The starting design is a 92-residue helical minibinder that sits mainly against the surface loops of its target, an FHA domain-containing protein from Cytophagales.

Target sequence: MPEVLGWLIVHDEKTASQTFNLKKGLNTVGRISRKSPSDLMIQTEDRYMSRPHCTIEVKINKMGQVDYVLQDGARQPDGTRKKSQNGTFLNGQEPALHPSEQIYLKDGDTVQIGETKVVLKTYQMSESLQKAHRQVEGTDYTRTILSFN

Starting design: MSEIEKLIEELIRPKAKKYFEQVDVSKIKDDEERDEVRNKIANKVKEEVIKENKELAKDIKAYFQRPGMPAKLIDSIFMPIYKRKKKELEKQ

The binder's Asp30, just before helix 2, and the helix's Glu32, Glu33, Asp35 and Glu36 face a basic patch made of target Arg31, Arg34, Lys35 and Arg51. Further along, binder Asn39 and Asn43 meet target Gln85. Binder Pro67 lies in a loop against target Phe89, Glu94 and Leu146, and helix 4 rests on target Tyr48. All structures and binding outcomes here are computational estimates, with no measurement behind them. Each mutant carries one substitution in the parent, the best design up to that point.

The substitution p.Glu36Lys reverses the charge of a helix 2 residue that forms a salt bridge with target Lys35. It is predicted to weaken binding greatly. The new lysine finds no steady partner, binder Asp30 switches from target Arg34 to Lys35, and binder Glu32 and Glu33 lose their bonds to that arginine. A positive charge facing a basic loop probably unsettles the whole network.

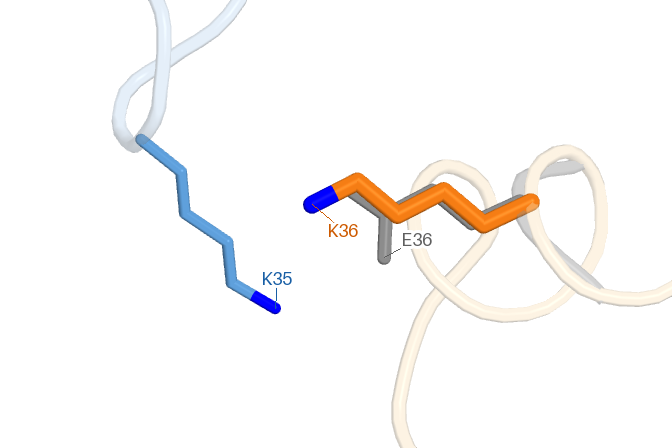
The p.Glu36Lys site with target Lys35; in the close-ups, the old side chain is gray, the new one orange and target residues blue. Here and below, any dashes link polar atoms that lie close in one sampled model; the discussion ignores those that don't recur across predictions.

In helix 4, p.Met69Ile replaces a methionine that only grazes target Asn149. The mutant scores level with the parent and is not kept. Isoleucine makes no lasting contact, suggesting that this position contributes little.

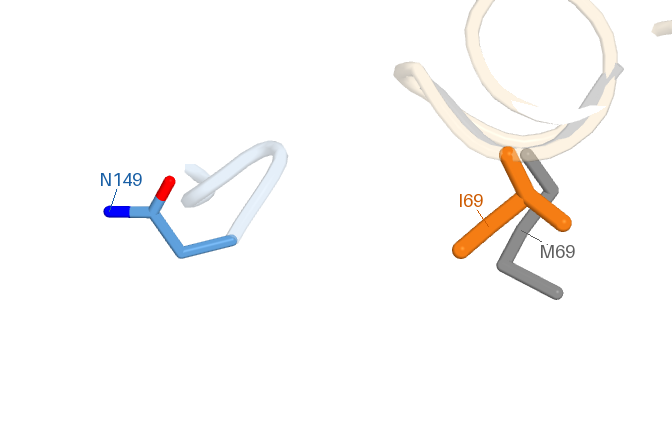
The p.Met69Ile site with target Asn149.

Binder Asn39 packs against target Gln85, and p.Asn39Gln lengthens it by one methylene. This mutant is predicted to bind far worse. Gln39 still packs there and adds a hydrogen bond to Gln85, but binder Asn43 loses its own. The longer side chain may disturb an arrangement that served better.

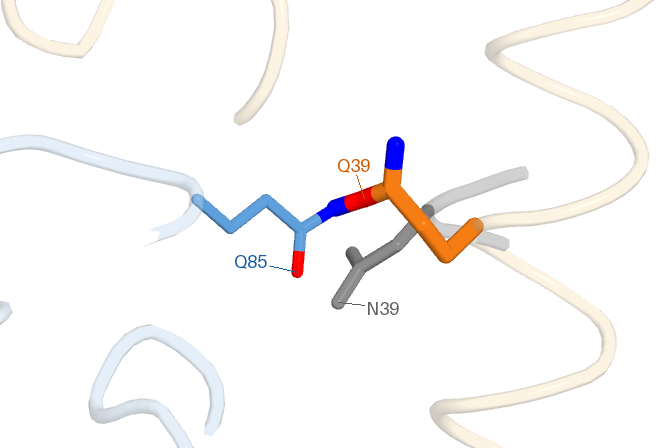
The p.Asn39Gln site with target Gln85.

With p.Glu33Leu, a hydrophobic side chain replaces one that pairs with target Arg34. The mutant comes out behind in the prediction. Leucine merely brushes target Lys35, and binder Asp30 and Glu32 also lose their bonds to target Arg34, so these acids appear to hold the loop cooperatively.

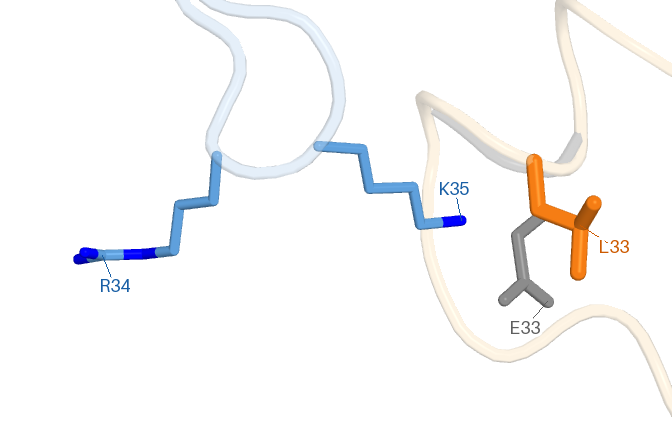
The p.Glu33Leu site with target Arg34 and Lys35.

The substitution p.Arg66Phe changes a loop residue in glancing contact with target Phe89 and Glu94. Predicted binding is essentially unchanged, and the parent stays. The ring only skims Glu94, apparently finding no useful surface to cover.

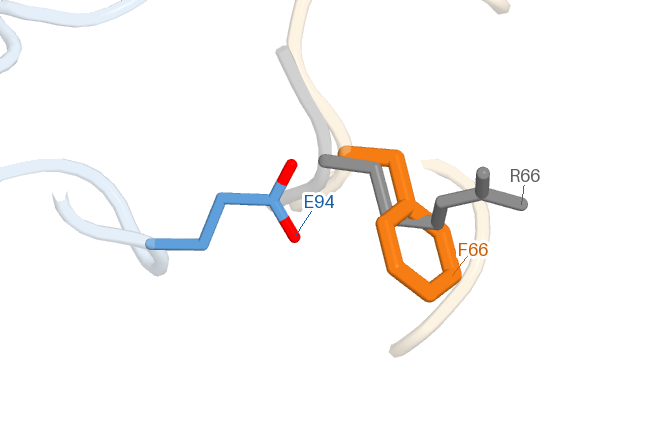
The p.Arg66Phe site with target Glu94.

Binder Asp30 forms a salt bridge with target Arg34, and p.Asp30Ser makes it neutral. The mutant scores far below the parent. Serine has no stable contact, binder Glu33 loses its bridge to the same arginine, and binder Glu32 loses its hold on that residue's backbone and on target Lys35. Again, removing one acid seems to loosen its neighbours.

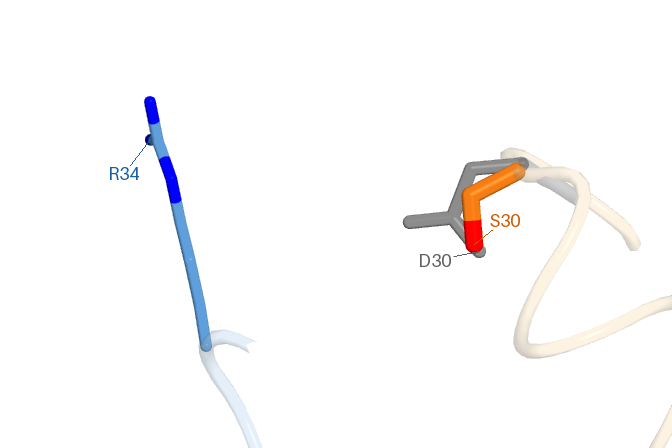
The p.Asp30Ser site with target Arg34.

In helix 2, p.Ala42Ser adds a hydroxyl to a residue that scarcely reaches target Gln85. The prediction is about even, so alanine stays. Serine's contact is just as faint, and the hydroxyl gains no hydrogen bond to the target.

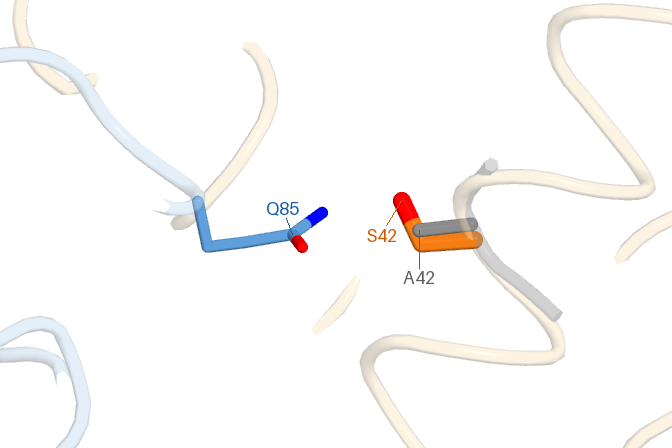
The p.Ala42Ser site with target Gln85.

The substitution p.Gly68Leu adds a side chain in the loop before helix 4, where glycine lightly touches target Phe148. It is predicted to strengthen binding, and this mutant becomes the parent. Leucine packs against target Tyr48, Gly114 and Glu115. The gain probably comes from burying surface that glycine leaves uncovered.

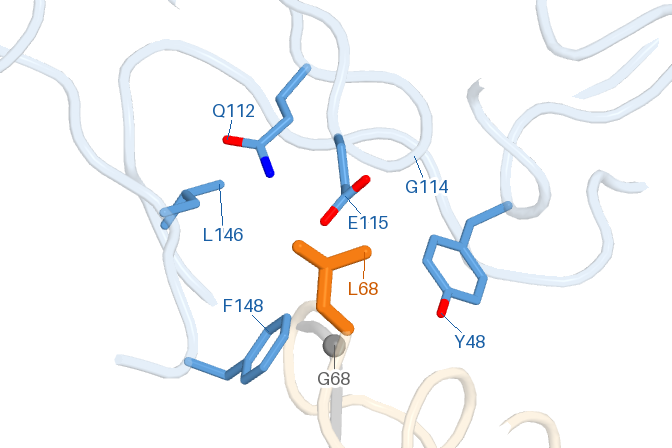
The p.Gly68Leu site with target Tyr48, Gln112, Gly114, Glu115, Leu146 and Phe148.

At the same position, p.Leu68Met puts a more flexible side chain in place of the leucine lying on target Tyr48, Gly114 and Glu115. The two score about alike, and leucine is retained. Methionine covers the same residues, although binder Lys72 stops packing against Tyr48. Hydrophobic bulk seems to matter more here than exact shape.

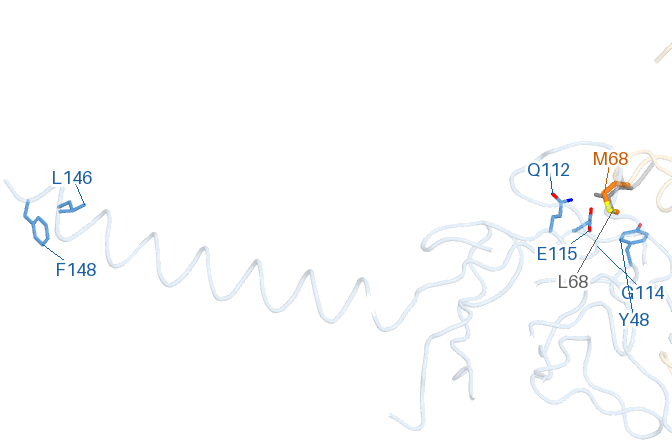
The p.Leu68Met site with target Tyr48, Gln112, Gly114, Glu115, Leu146 and Phe148.

Binder Lys72 lies against target Tyr48 and forms a salt bridge with target Glu115; p.Lys72Phe makes it aromatic. The mutant is predicted to bind about as well as the parent and is not adopted. Phenylalanine packs against target Tyr48, Glu115 and Phe148, which may compensate for the missing charge pair.

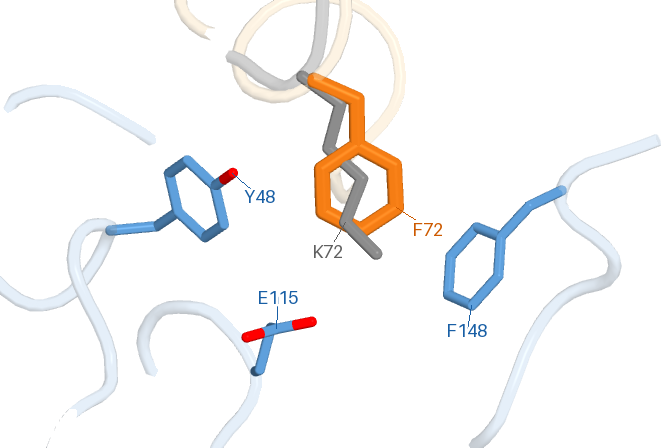
The p.Lys72Phe site with target Tyr48, Glu115 and Phe148.

The substitution p.Ala71Pro alters a residue that rests on target Tyr48 and Asn86 in the parent. It comes out neither ahead nor behind in the prediction, and alanine remains. Proline keeps both contacts, and is perhaps tolerated because it sits near the start of helix 4, where it disrupts less than it would mid-helix.

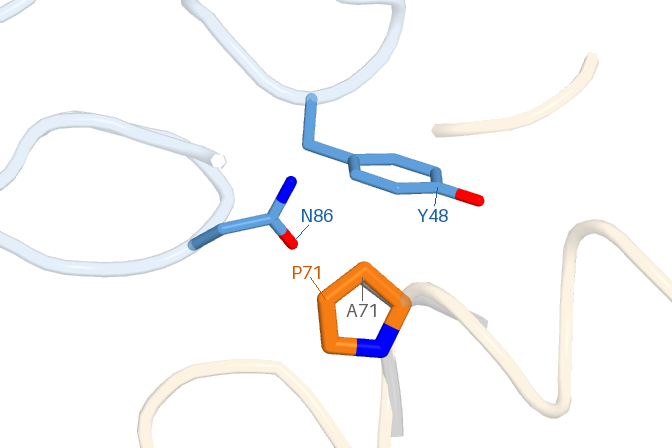
The p.Ala71Pro site with target Tyr48 and Asn86.

Binder Glu32 hydrogen-bonds to target Ser33 and the backbone of target Arg34, and packs against target Ser33, Lys35 and Arg51. Shortening it with p.Glu32Ser is predicted to weaken binding sharply. Serine keeps only the contact with Arg51, and binder Asp30 and Glu36 lose their salt bridges. Glutamate's reach and carboxylate likely position the target loop for the surrounding acids.

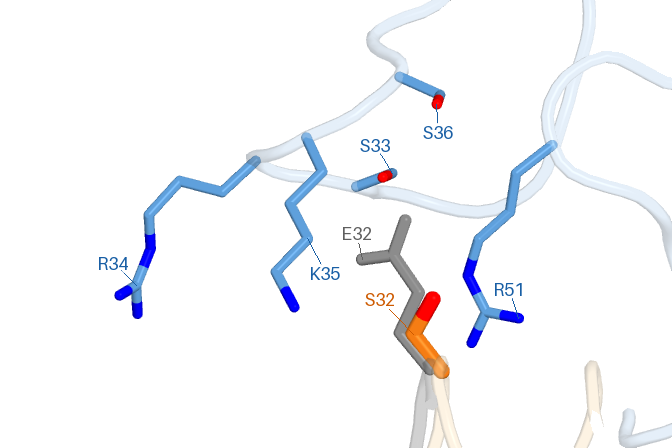
The p.Glu32Ser site with target Ser33, Arg34, Lys35, Ser36 and Arg51.

With p.Glu36Asp, the acid paired with target Lys35 becomes one methylene shorter. The mutant scores on a par with the parent, which is kept. Aspartate preserves the salt bridge. Taken with the lysine mutant, this suggests that charge matters more than length at position 36.

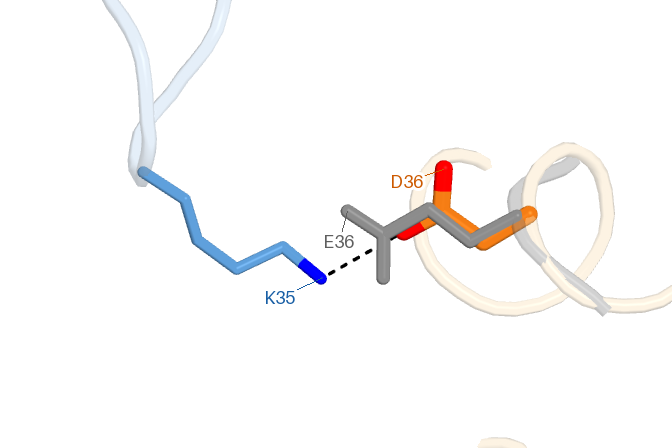
The p.Glu36Asp site with target Lys35.

The substitution p.Asn39Leu swaps the amide packed against target Gln85 for a nonpolar group of similar size. The mutant is predicted to bind worse. Leucine still lies on Gln85 and binder Leu68 gains contact with target Asn86, but binder Asn43 loses its hydrogen bond to Gln85 and binder Arg66 loses a salt bridge that it makes with target Glu94 in this parent. As with glutamine, the disturbance to Asn43 is a plausible cause.

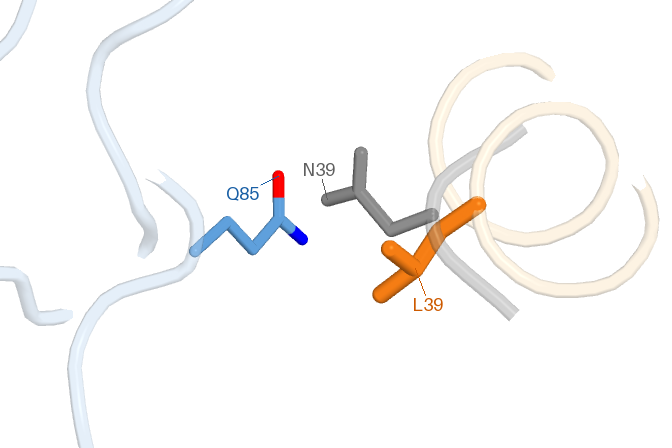
The p.Asn39Leu site with target Gln85.

The substitution p.Asn39Gln recurs, now in the Leu68 parent, again replacing the asparagine that lies against target Gln85. It scores below the parent, though by less than before. Gln39 packs against and hydrogen-bonds to Gln85, binder Leu68 picks up target Asn86, and binder Asn43 once more loses its bond. Asparagine at 39 seems to suit the pairing of Asn43 with Gln85 better than either alternative.

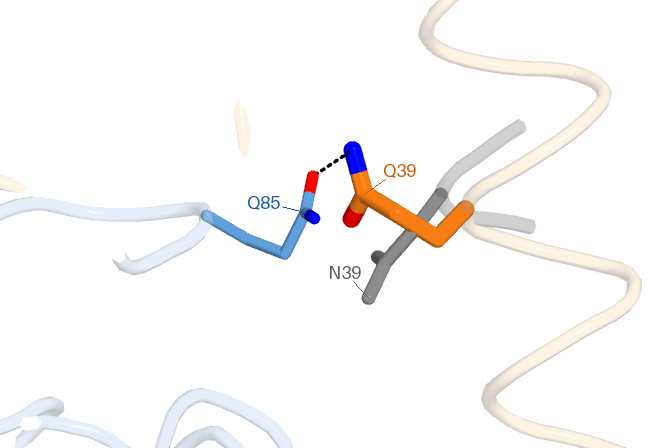
The p.Asn39Gln site in the Leu68 parent, with target Gln85.

Binder Asn43 hydrogen-bonds to target Gln85, and p.Asn43Gly removes its side chain. The prediction puts this mutant behind the parent. Glycine makes no steady contact, which supports a role for that hydrogen bond, although glycine may also destabilize helix 2.

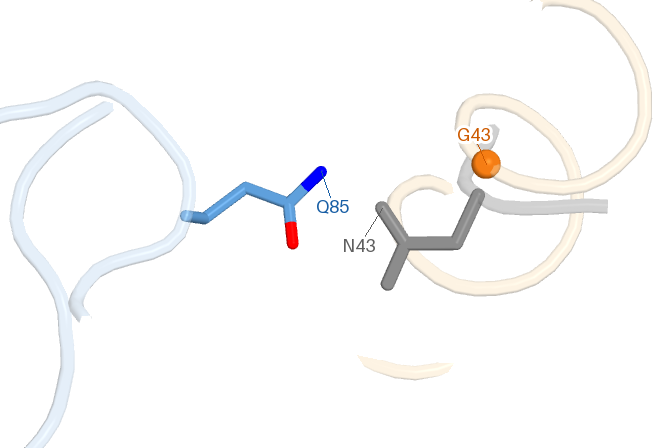
The p.Asn43Gly site with target Gln85.

The substitution p.Pro67Lys replaces the loop proline that sits against target Phe89 and Glu94. The mutant is predicted to bind better and becomes the parent. Lysine keeps both contacts, extends to target Gln112, and hydrogen-bonds to Glu94 through its backbone. Unlike proline, it has a backbone NH to donate, and this together with its longer reach may explain the gain. Despite its charge, it forms no salt bridge with the target.

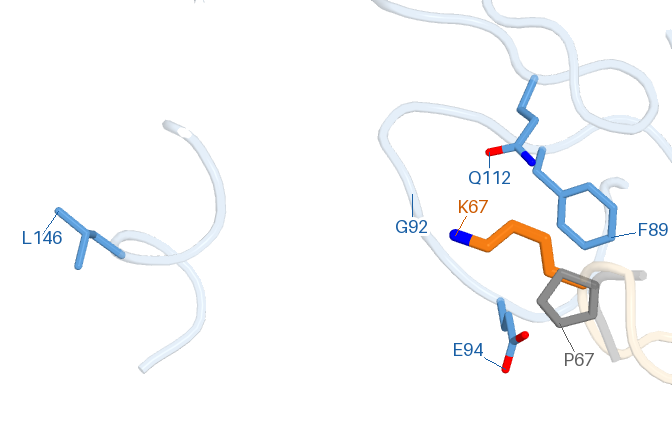
The p.Pro67Lys site with target Phe89, Gly92, Glu94, Gln112 and Leu146.

The best design overall carries p.Pro67Lys and p.Gly68Leu. It is predicted to bind far better than the starting design, and its interface is modelled with confidence.

Final design: MSEIEKLIEELIRPKAKKYFEQVDVSKIKDDEERDEVRNKIANKVKEEVIKENKELAKDIKAYFQRKLMPAKLIDSIFMPIYKRKKKELEKQ

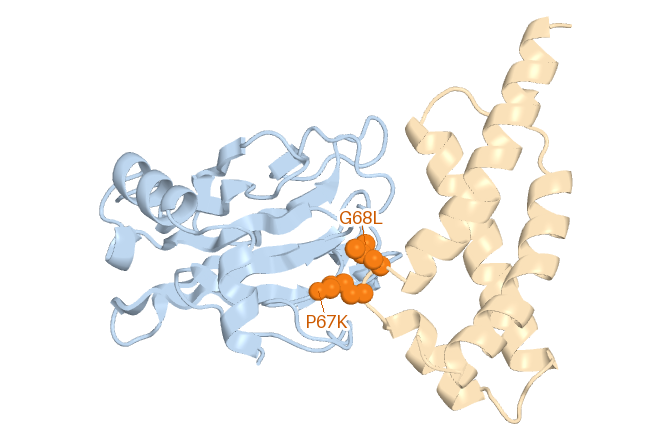
The final complex, with the target pale blue, the binder pale orange and the side chains at binder positions 67 and 68 as orange spheres.

Against this target, the predictions favor an intact acidic cluster facing the basic loop: binder Asp30 and Glu33 for target Arg34, Glu32 for target Ser33 and the adjoining backbone, and either Glu or Asp at 36 for target Lys35. Binder Asp35 bridges target Arg31 and Arg51, but is untested. Opposite target Gln85, they favor asparagine at both 39 and 43.

In the loop before helix 4, the predictions prefer lysine to proline at 67, where it packs along target Phe89, Glu94 and Gln112 and offers a backbone hydrogen bond. At 68 they favor a sizeable hydrophobic side chain, Leu or Met, over target Gly114 and Glu115. Helix 4 covers target Tyr48 with Ala or Pro at 71 and Lys or Phe at 72, while the untested binder Asp75 bonds to target Arg47 and Tyr48. Positions 42, 66 and 69 appear indifferent to the substitutions tried. The changes to avoid, by these predictions, are neutralizing or reversing the acids at the basic loop, disturbing the asparagine pair, and leaving position 68 without a side chain.